A single tryptophan sat on a strand near the start of our target, a bacterial plasmid stabilization protein. That strand and the helices following it formed the site for our binder, an antibody Fv. All the structures and effects I describe came from calculations on the interface, with no experiment behind them.

The target was: MAGSIDLDWSDDALADLDRFAAFLQQQSPELAAIVAEEIIARAQLLSRHPKLGRPISTREEYRQIVMQVLGGTYVFQYRYDGNRIVMLRVFHGREAR

The starting antibody was: VH: EVQLVESGGGLVQPGGSLRLSCAASGFTFNSLLRSWVRQAPGKGLEWVSVILVISLIYYADSVKGRFTISRHNSKNTLYLQMNSLRAEDTAVYYCARGSTAFSVWGQGTTVTVSS VL: DIVMTQSPSFLSASVGDRVTITCRASQGYEYNNVAWYQQKPGKAPKLLIYADGILQSGVPSRFSGSGSGTEFTLTISSLQPEDFATYYCQQLFKLESGTFGQGTKLEIK

In silico complex, binder last:
Amino acid sequence: MAGSIDLDWSDDALADLDRFAAFLQQQSPELAAIVAEEIIARAQLLSRHPKLGRPISTREEYRQIVMQVLGGTYVFQYRYDGNRIVMLRVFHGREAR
Amino acid sequence: EVQLVESGGGLVQPGGSLRLSCAASGFTFNSLLRSWVRQAPGKGLEWVSVILVISLIYYADSVKGRFTISRHNSKNTLYLQMNSLRAEDTAVYYCARGSTAFSVWGQGTTVTVSS
Amino acid sequence: DIVMTQSPSFLSASVGDRVTITCRASQGYEYNNVAWYQQKPGKAPKLLIYADGILQSGVPSRFSGSGSGTEFTLTISSLQPEDFATYYCQQLFKLESGTFGQGTKLEIK
Repeated sequence: MAGSIDLDWSDDALADLDRFAAFLQQQSPELAAIVAEEIIARAQLLSRHPKLGRPISTREEYRQIVMQVLGGTYVFQYRYDGNRIVMLRVFHGREAR
Repeated sequence: EVQLVESGGGLVQPGGSLRLSCAASGFTFNSLLRSWVRQAPGKGLEWVSVILVISLIYYADSVKGRFTISRHNSKNTLYLQMNSLRAEDTAVYYCARGSTAFSVWGQGTTVTVSS
Repeated sequence: DIVMTQSPSFLSASVGDRVTITCRASQGYEYNNVAWYQQKPGKAPKLLIYADGILQSGVPSRFSGSGSGTEFTLTISSLQPEDFATYYCQQLFKLESGTFGQGTKLEIK
């Protein structure tokens, strides 16, 4: 059973998610919940395919993937060391970070 | 190895309040999902509450308005404030965390609501 | 919510048997997101299987999960003495109500 990769979230990544959730919840609590559910589902792809994102530096363990979530573009920056994925930052596409 | 340790359980009269705490020990990363799950004597697991981030908190219908989940980032601690307790709240309360499912569980703390 | 119905509620089997436990969701989603847990008396639940039948680290390979739509299964290919426990499914399609099945108690025949 190869392919089981632990996936964790840094404090910065959780703060990023909270920023997005707070904004969406002001618009619609239902939308915020749906986006959170979709983000978790998309993160599961990284647990199965940890090298799906492209390296963002000469240190190949640091990677980035762009995902479409309910019409929004989200950029996920993460580190994969062969055993574990750590989500480092989440940006909305307009933030370009 | 990550361990979660619940505390704050005890015997309380109906209508009373308790505050449960769950502290993480050992090396750990932050998990997206943090939850309280309870199990009444001889019964199955019942989801109580989950917090993803501060602005996304959900409760089971049976506890809405009476229970409040919260977390303290600097202490890596999860809380459950339980007010207006009822006999049917009697259970072992587990805290659990994970990224896509609950991979780490505490050993539980017992809450007994009885006259 | 989503109601998770497990079957059977009780199962008696012998060491070496192939065992299958089924969990049915009242609603389905496009992708599977069901977790399976093992619980022994007096102990906390232990995660076995998550999302799309992915085996949790440290769980023996005799455990497997599968399913689609509204029906999901946990299979133990060759039952061992340490596998006698209660098993729970949990739906994670709707994070607003991560409901559990009622449990399946697996006992030695």

Numbering runs sequentially along each chain. Antibody residues carry VH or VL, and all others, such as that tryptophan, Trp9, belong to the target. Each variant was made from the best design so far, the parent sequence, and compared with it.

We began with VH p.Leu33Phe/p.Thr100Gly, which was predicted to improve binding. In CDR-H1, the leucine had only grazed Ile40, whereas the larger phenylalanine rested against it. In CDR-H3, glycine gave up most of threonine's contact with Gln44. Better hydrophobic coverage of Ile40 was a plausible cause, though neither mutation was tried alone. Both entered the parent sequence.

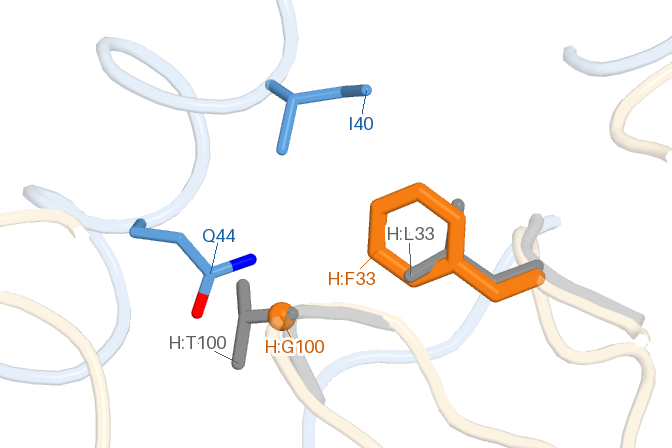
VH p.Leu33Phe/p.Thr100Gly near Ile40 and Gln44, with old side chains gray, new ones orange and target residues blue. These views use one predicted model apiece and draw its polar contacts as dashes; a bond that most other predictions lack is treated as absent in the text.

VH p.Phe29Tyr/p.Phe33Ser was a much poorer predicted binder. The two CDR-H1 rings had covered Asp8 and Arg84, and Ile40, respectively, and the variant could not be placed reliably. A small, polar serine probably suited Ile40 badly, but the added tyrosine hydroxyl might also have mattered.

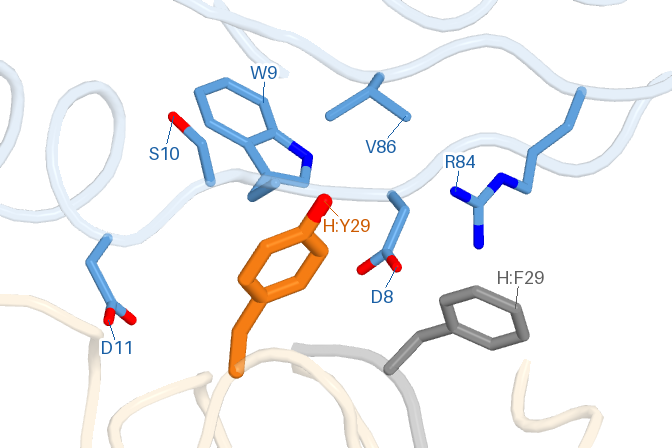
VH p.Phe29Tyr, overlaid on the parent's pose, near Asp8, Arg84 and Val86.

With VL p.Ala51Val/p.Leu95Phe, predicted binding was weaker. Valine in CDR-L2 only brushed the target, as alanine had. Phenylalanine in CDR-L3 kept leucine's contacts with Glu37 and Ile40, but VH Phe33 lost Ile40 and VH Ser99 no longer lay against Leu7. The extra bulk may have displaced these neighbours.

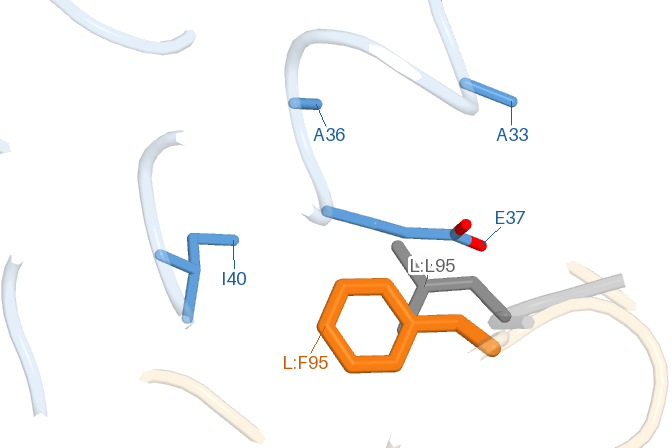
VL p.Leu95Phe beside Glu37 and Ile40.

VL p.Tyr50Phe/p.Leu55Gln was expected to reduce affinity. The framework tyrosine had leaned on Ser4, and without its hydroxyl the ring hardly reached it. Glutamine in CDR-L2 preserved the backbone hydrogen bond to Ser4, so the looser ring contact was the more visible cost.

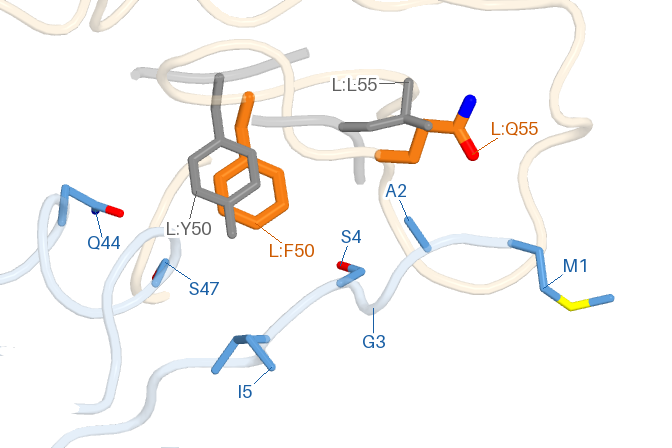
VL p.Tyr50Phe/p.Leu55Gln around Ser4 and Gln44.

VL p.Lys94Asn/p.Leu95Lys, both in CDR-L3, was far inferior by the score. The original lysine had formed a salt bridge with Glu37, and the leucine had lain across Glu37 and Ile40. No dependable arrangement emerged for the variant, though a charge beside hydrophobic Ile40 was a plausible liability.

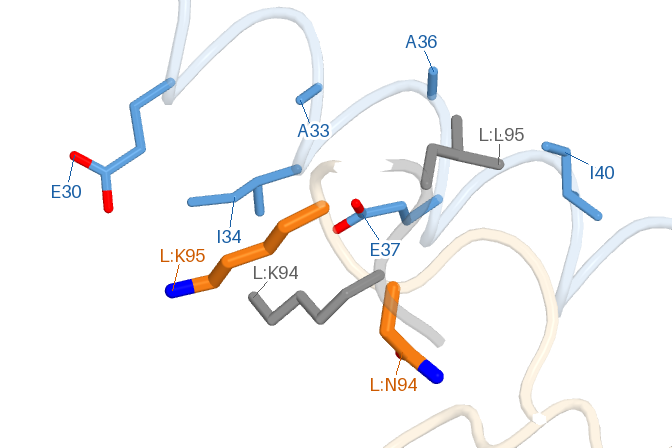
VL p.Lys94Asn/p.Leu95Lys, overlaid on the parent's pose, near Glu37 and Ile40.

VL p.Asn33Arg/p.Leu95Tyr was predicted to impair binding severely. Arginine in CDR-L1 reached Ala41, where asparagine had merely skimmed Ile40. Tyrosine, however, lost leucine's backbone hydrogen bond to Glu37 and most of its packing. Across the site, the backbone bond between VH Asn30 and Trp9 also disappeared, suggesting that the larger side chains had shifted the whole fit.

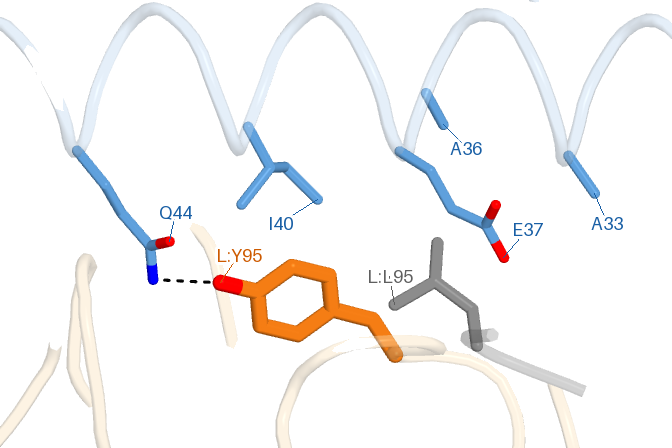
VL p.Leu95Tyr near Glu37 and Ile40.

For VL p.Tyr31Asn/p.Phe93Trp, predicted binding was much weaker. The CDR-L1 tyrosine had covered Ala41 and Arg42 and hydrogen-bonded to the latter, while the CDR-L3 phenylalanine had scarcely met Glu37. The variant had no trustworthy model, so losing one ring and enlarging the other both remained possible causes.

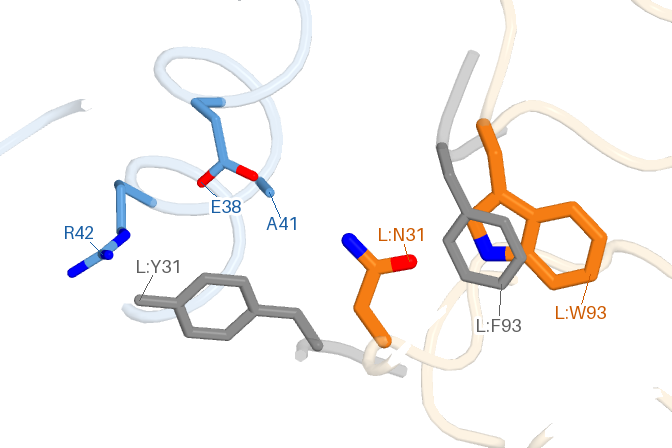
VL p.Tyr31Asn/p.Phe93Trp near Glu38, Ala41 and Arg42.

The single mutation VH p.Ile54Pro was expected to enhance affinity. Isoleucine had made only glancing contact with Asp18, and proline sat snugly against it. Because proline restricts the backbone, it may also have held CDR-H2 in a shape suited to this helix. It joined the parent sequence.

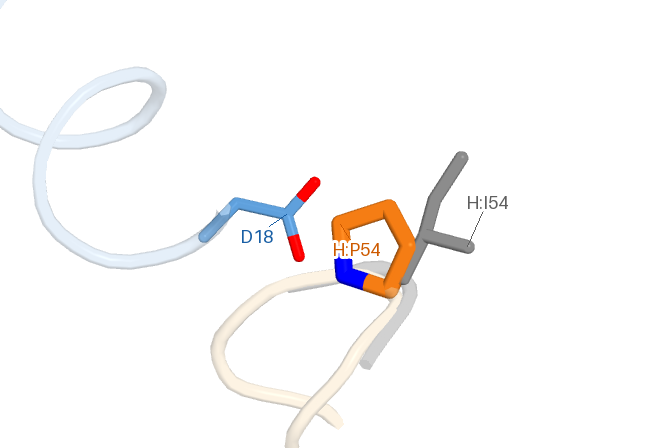
VH p.Ile54Pro beside Asp18.

VH p.Leu32Ser was a far poorer predicted binder. This CDR-H1 leucine had spanned Trp9 and Ile40, linking strand and helix. Serine hydrogen-bonded to Asp8 instead, while VH Asn30 lost its backbone bond to Trp9 and its contact with Leu14. One exposed polar bond apparently could not replace that hydrophobic packing.

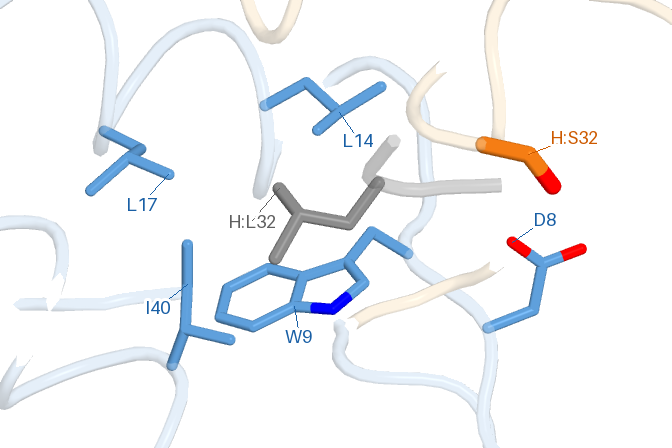
VH p.Leu32Ser among Asp8, Trp9, Leu14 and Ile40.

VL p.Tyr31Phe/p.Leu55His left predicted binding essentially unchanged, and the parent sequence stayed. Phenylalanine still covered Glu38, Ala41 and Arg42, but lost Leu45 and the hydrogen bond to Arg42. Histidine met Met1, where leucine had just touched Ser4. The tyrosine hydroxyl seemed dispensable, unless histidine had compensated.

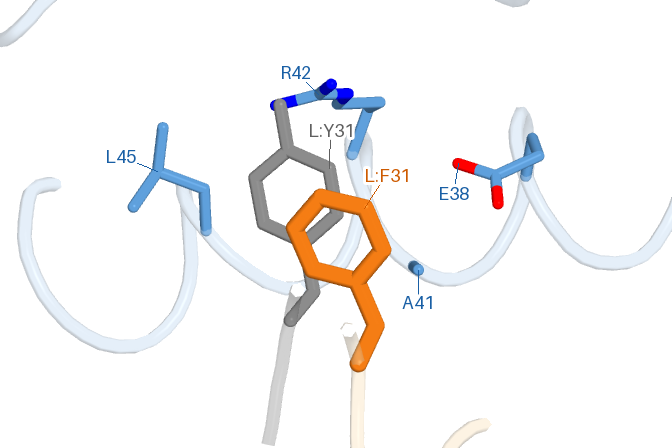
VL p.Tyr31Phe near Glu38, Ala41, Arg42 and Leu45.

VH p.Pro54Leu was expected to reduce affinity sharply. Like the earlier isoleucine, leucine hardly engaged Asp18. VH Ser55 slipped off Ala22, the backbone bond from VH Asn30 to Trp9 broke, and VL Glu96 came close to the likewise negative Glu37. This supported the idea that proline's shape mattered more than hydrophobic bulk.

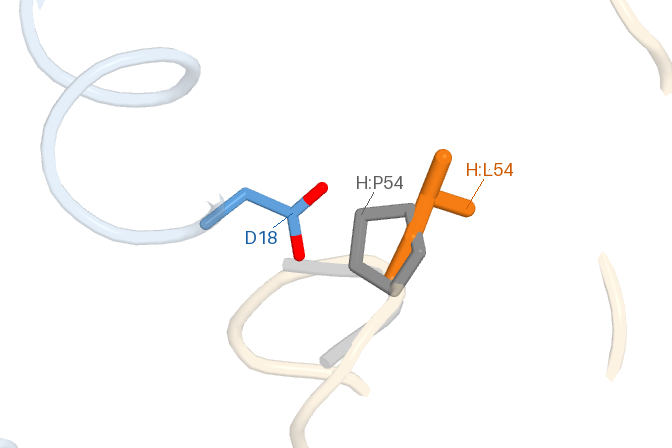
VH p.Pro54Leu beside Asp18.

VH p.Ser99Leu was markedly inferior by the score. Serine in CDR-H3 had hydrogen-bonded to the backbone of Leu7. Leucine gave up that bond and touched more of the target, adding Trp9, Ile40 and Gln44. Yet VH Asn30 lost its backbone bond to Trp9, and CDR-H2 lost contacts with Leu14 and Ala21. The bulkier side chain probably wedged the partners out of register.

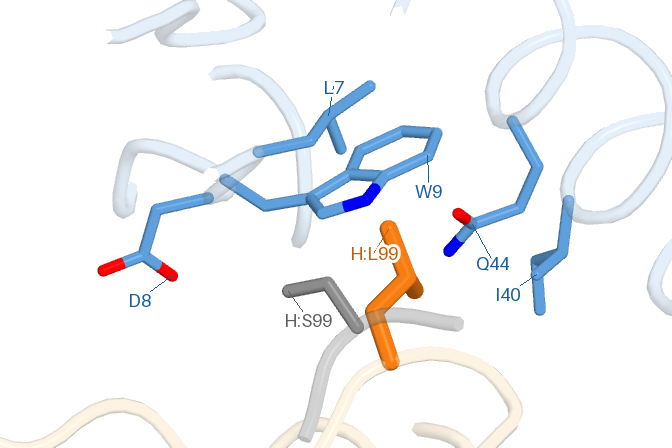
VH p.Ser99Leu among Leu7, Trp9, Ile40 and Gln44.

VH p.Ser31Asn made no appreciable difference to predicted affinity and was not kept. Serine in CDR-H1 had lacked a consistent partner, and asparagine hydrogen-bonded to Asp8. Such a bond may only have replaced ones made with water.

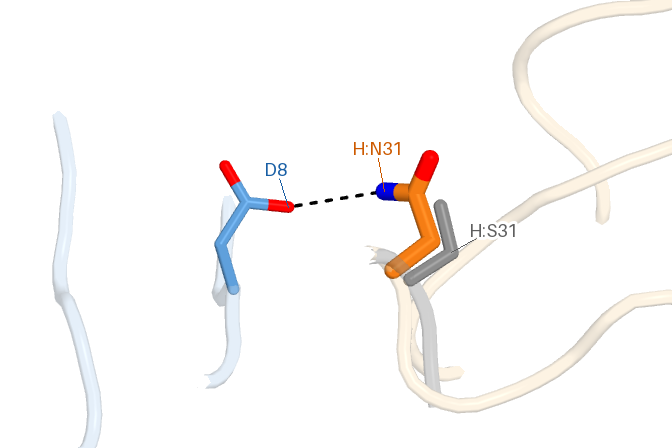
VH p.Ser31Asn beside Asp8.

VH p.Phe29Arg/p.Gly100Arg was predicted to impair binding. The first arginine kept phenylalanine's contacts with Asp8 and Arg84 but lost Val86, and put a positive charge beside Arg84. The second, in place of a barely engaged glycine, reached Ser4 and Gln44. Charge repulsion may have outweighed those gains.

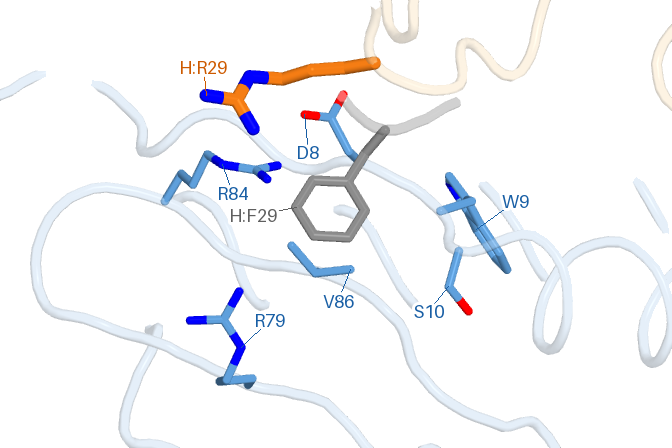
VH p.Phe29Arg near Asp8, Arg84 and Val86.

Combining VH p.Leu56Asn with VL p.Ser57Lys gave much weaker predicted binding. The CDR-H2 leucine had nestled against Ala21 and Ala36, and the CDR-L2 serine had bonded to Ser4 through its backbone. The variant's position was too uncertain to interpret, although a polar amide seemed a poor match for two alanines.

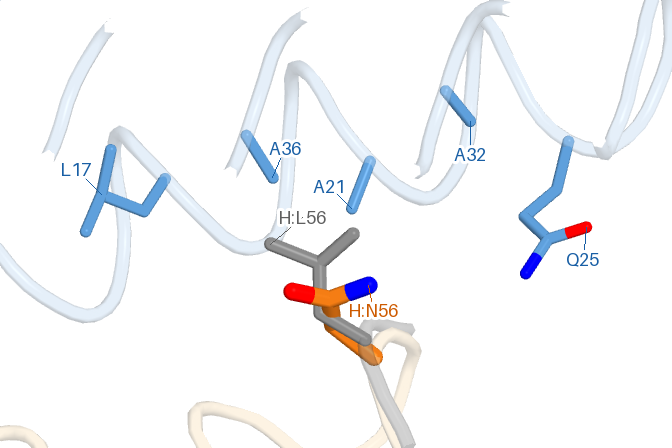
VH p.Leu56Asn near Leu17, Ala21, Ala32 and Ala36.

VL p.Tyr29His/p.Lys94Gln was on a par with the parent sequence by the score and was set aside. Both tyrosine and histidine stayed at the fringe, in CDR-L1. Glutamine gave up the salt bridge with Glu37 at no evident cost, hinting that the earlier loss with VL p.Lys94Asn/p.Leu95Lys owed more to replacing the leucine.

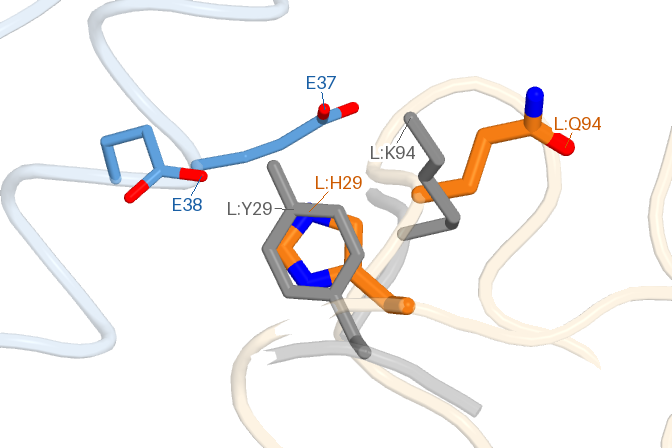
VL p.Tyr29His/p.Lys94Gln near Glu37 and Glu38.

VH p.Leu32Ile/p.Ser99Asp was neither a better nor a poorer predicted binder, so the parent sequence stood. Isoleucine kept Trp9 and exchanged Ile40 for Leu14, while VH Leu52 picked up Ile40. Aspartate stayed against Leu7 but traded serine's hydrogen bond there for a backbone bond to Gln44. Keeping Trp9 covered may explain the tolerance.

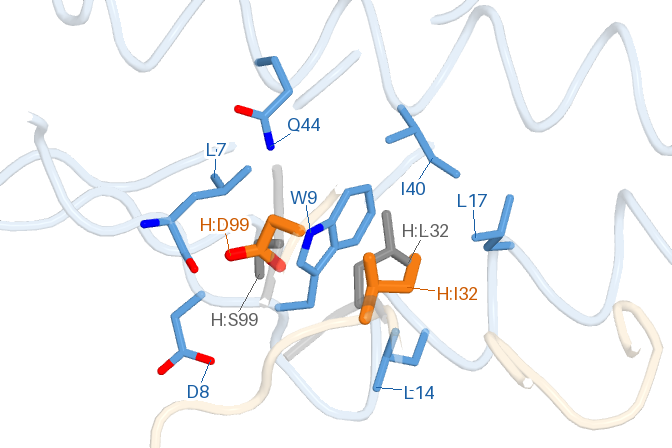
VH p.Leu32Ile/p.Ser99Asp around Leu7, Trp9, Leu14, Ile40 and Gln44.

VH p.Ser31Gly with VL p.Tyr31Trp was predicted to improve binding, and both were kept. Glycine made a backbone hydrogen bond to Asp8 that serine had not. VH Thr28 and VH Asn30 gained backbone bonds to Arg84 and Asp8, and VH Asn30 now held Trp9 through its side chain instead. Tryptophan retained Glu38 and Ala41 but lost Arg42 and Leu45. Glycine's flexibility may have let CDR-H1 settle along the strand, though the two effects were never separated.

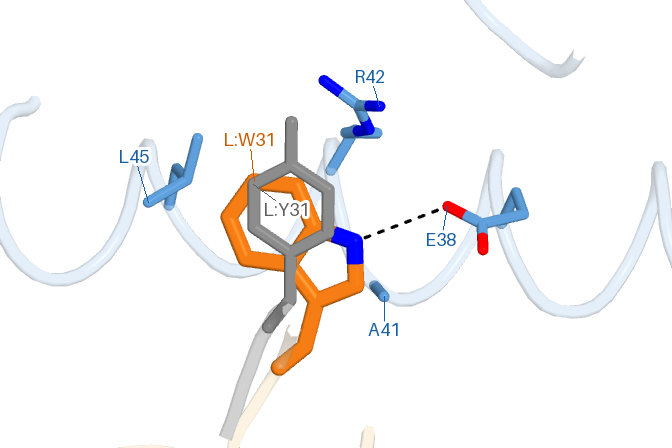
VL p.Tyr31Trp near Glu38, Ala41, Arg42 and Leu45.

That variant was the best overall and a far better predicted binder than the start, with moderate confidence in its modelled interface. It carried VH p.Ser31Gly/p.Leu33Phe/p.Ile54Pro/p.Thr100Gly and VL p.Tyr31Trp.

Its sequence was: VH: EVQLVESGGGLVQPGGSLRLSCAASGFTFNGLFRSWVRQAPGKGLEWVSVILVPSLIYYADSVKGRFTISRHNSKNTLYLQMNSLRAEDTAVYYCARGSGAFSVWGQGTTVTVSS VL: DIVMTQSPSFLSASVGDRVTITCRASQGYEWNNVAWYQQKPGKAPKLLIYADGILQSGVPSRFSGSGSGTEFTLTISSLQPEDFATYYCQQLFKLESGTFGQGTKLEIK

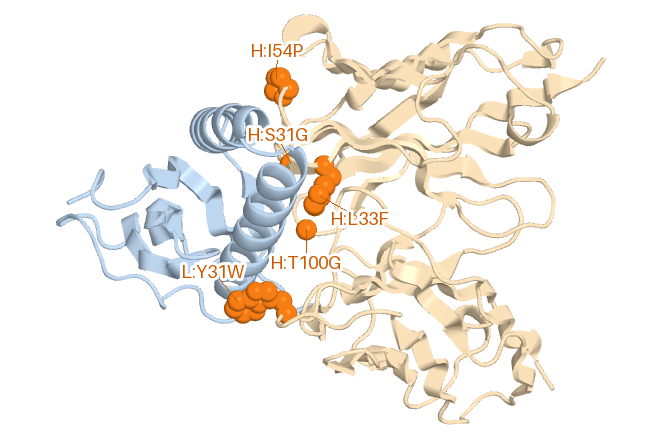
The final complex, with the target pale blue, the antibody pale orange and side chains differing from the start as orange spheres.

So what did this target want? The predictions favored hydrophobic cover for Trp9 and Ile40, with leucine or isoleucine at VH 32 and phenylalanine at VH 33, and hydrogen bonds from CDR-H1 along Asp8 and Trp9. They favored proline at VH 54 against Asp18 and an aromatic ring at VL 31 over Ala41. Paired mutations also argued, less directly, for leucine at VH 56 by the alanines and at VL 95 by Glu37, and for glycine at VH 31 and VH 100.

They disfavored serine at VH 32 and leucine at VH 54 or VH 99, and probably also a positive charge beside Arg84 and rings or lysine at VL 95. Throughout, an added contact did little for predicted binding when it disturbed the fit elsewhere.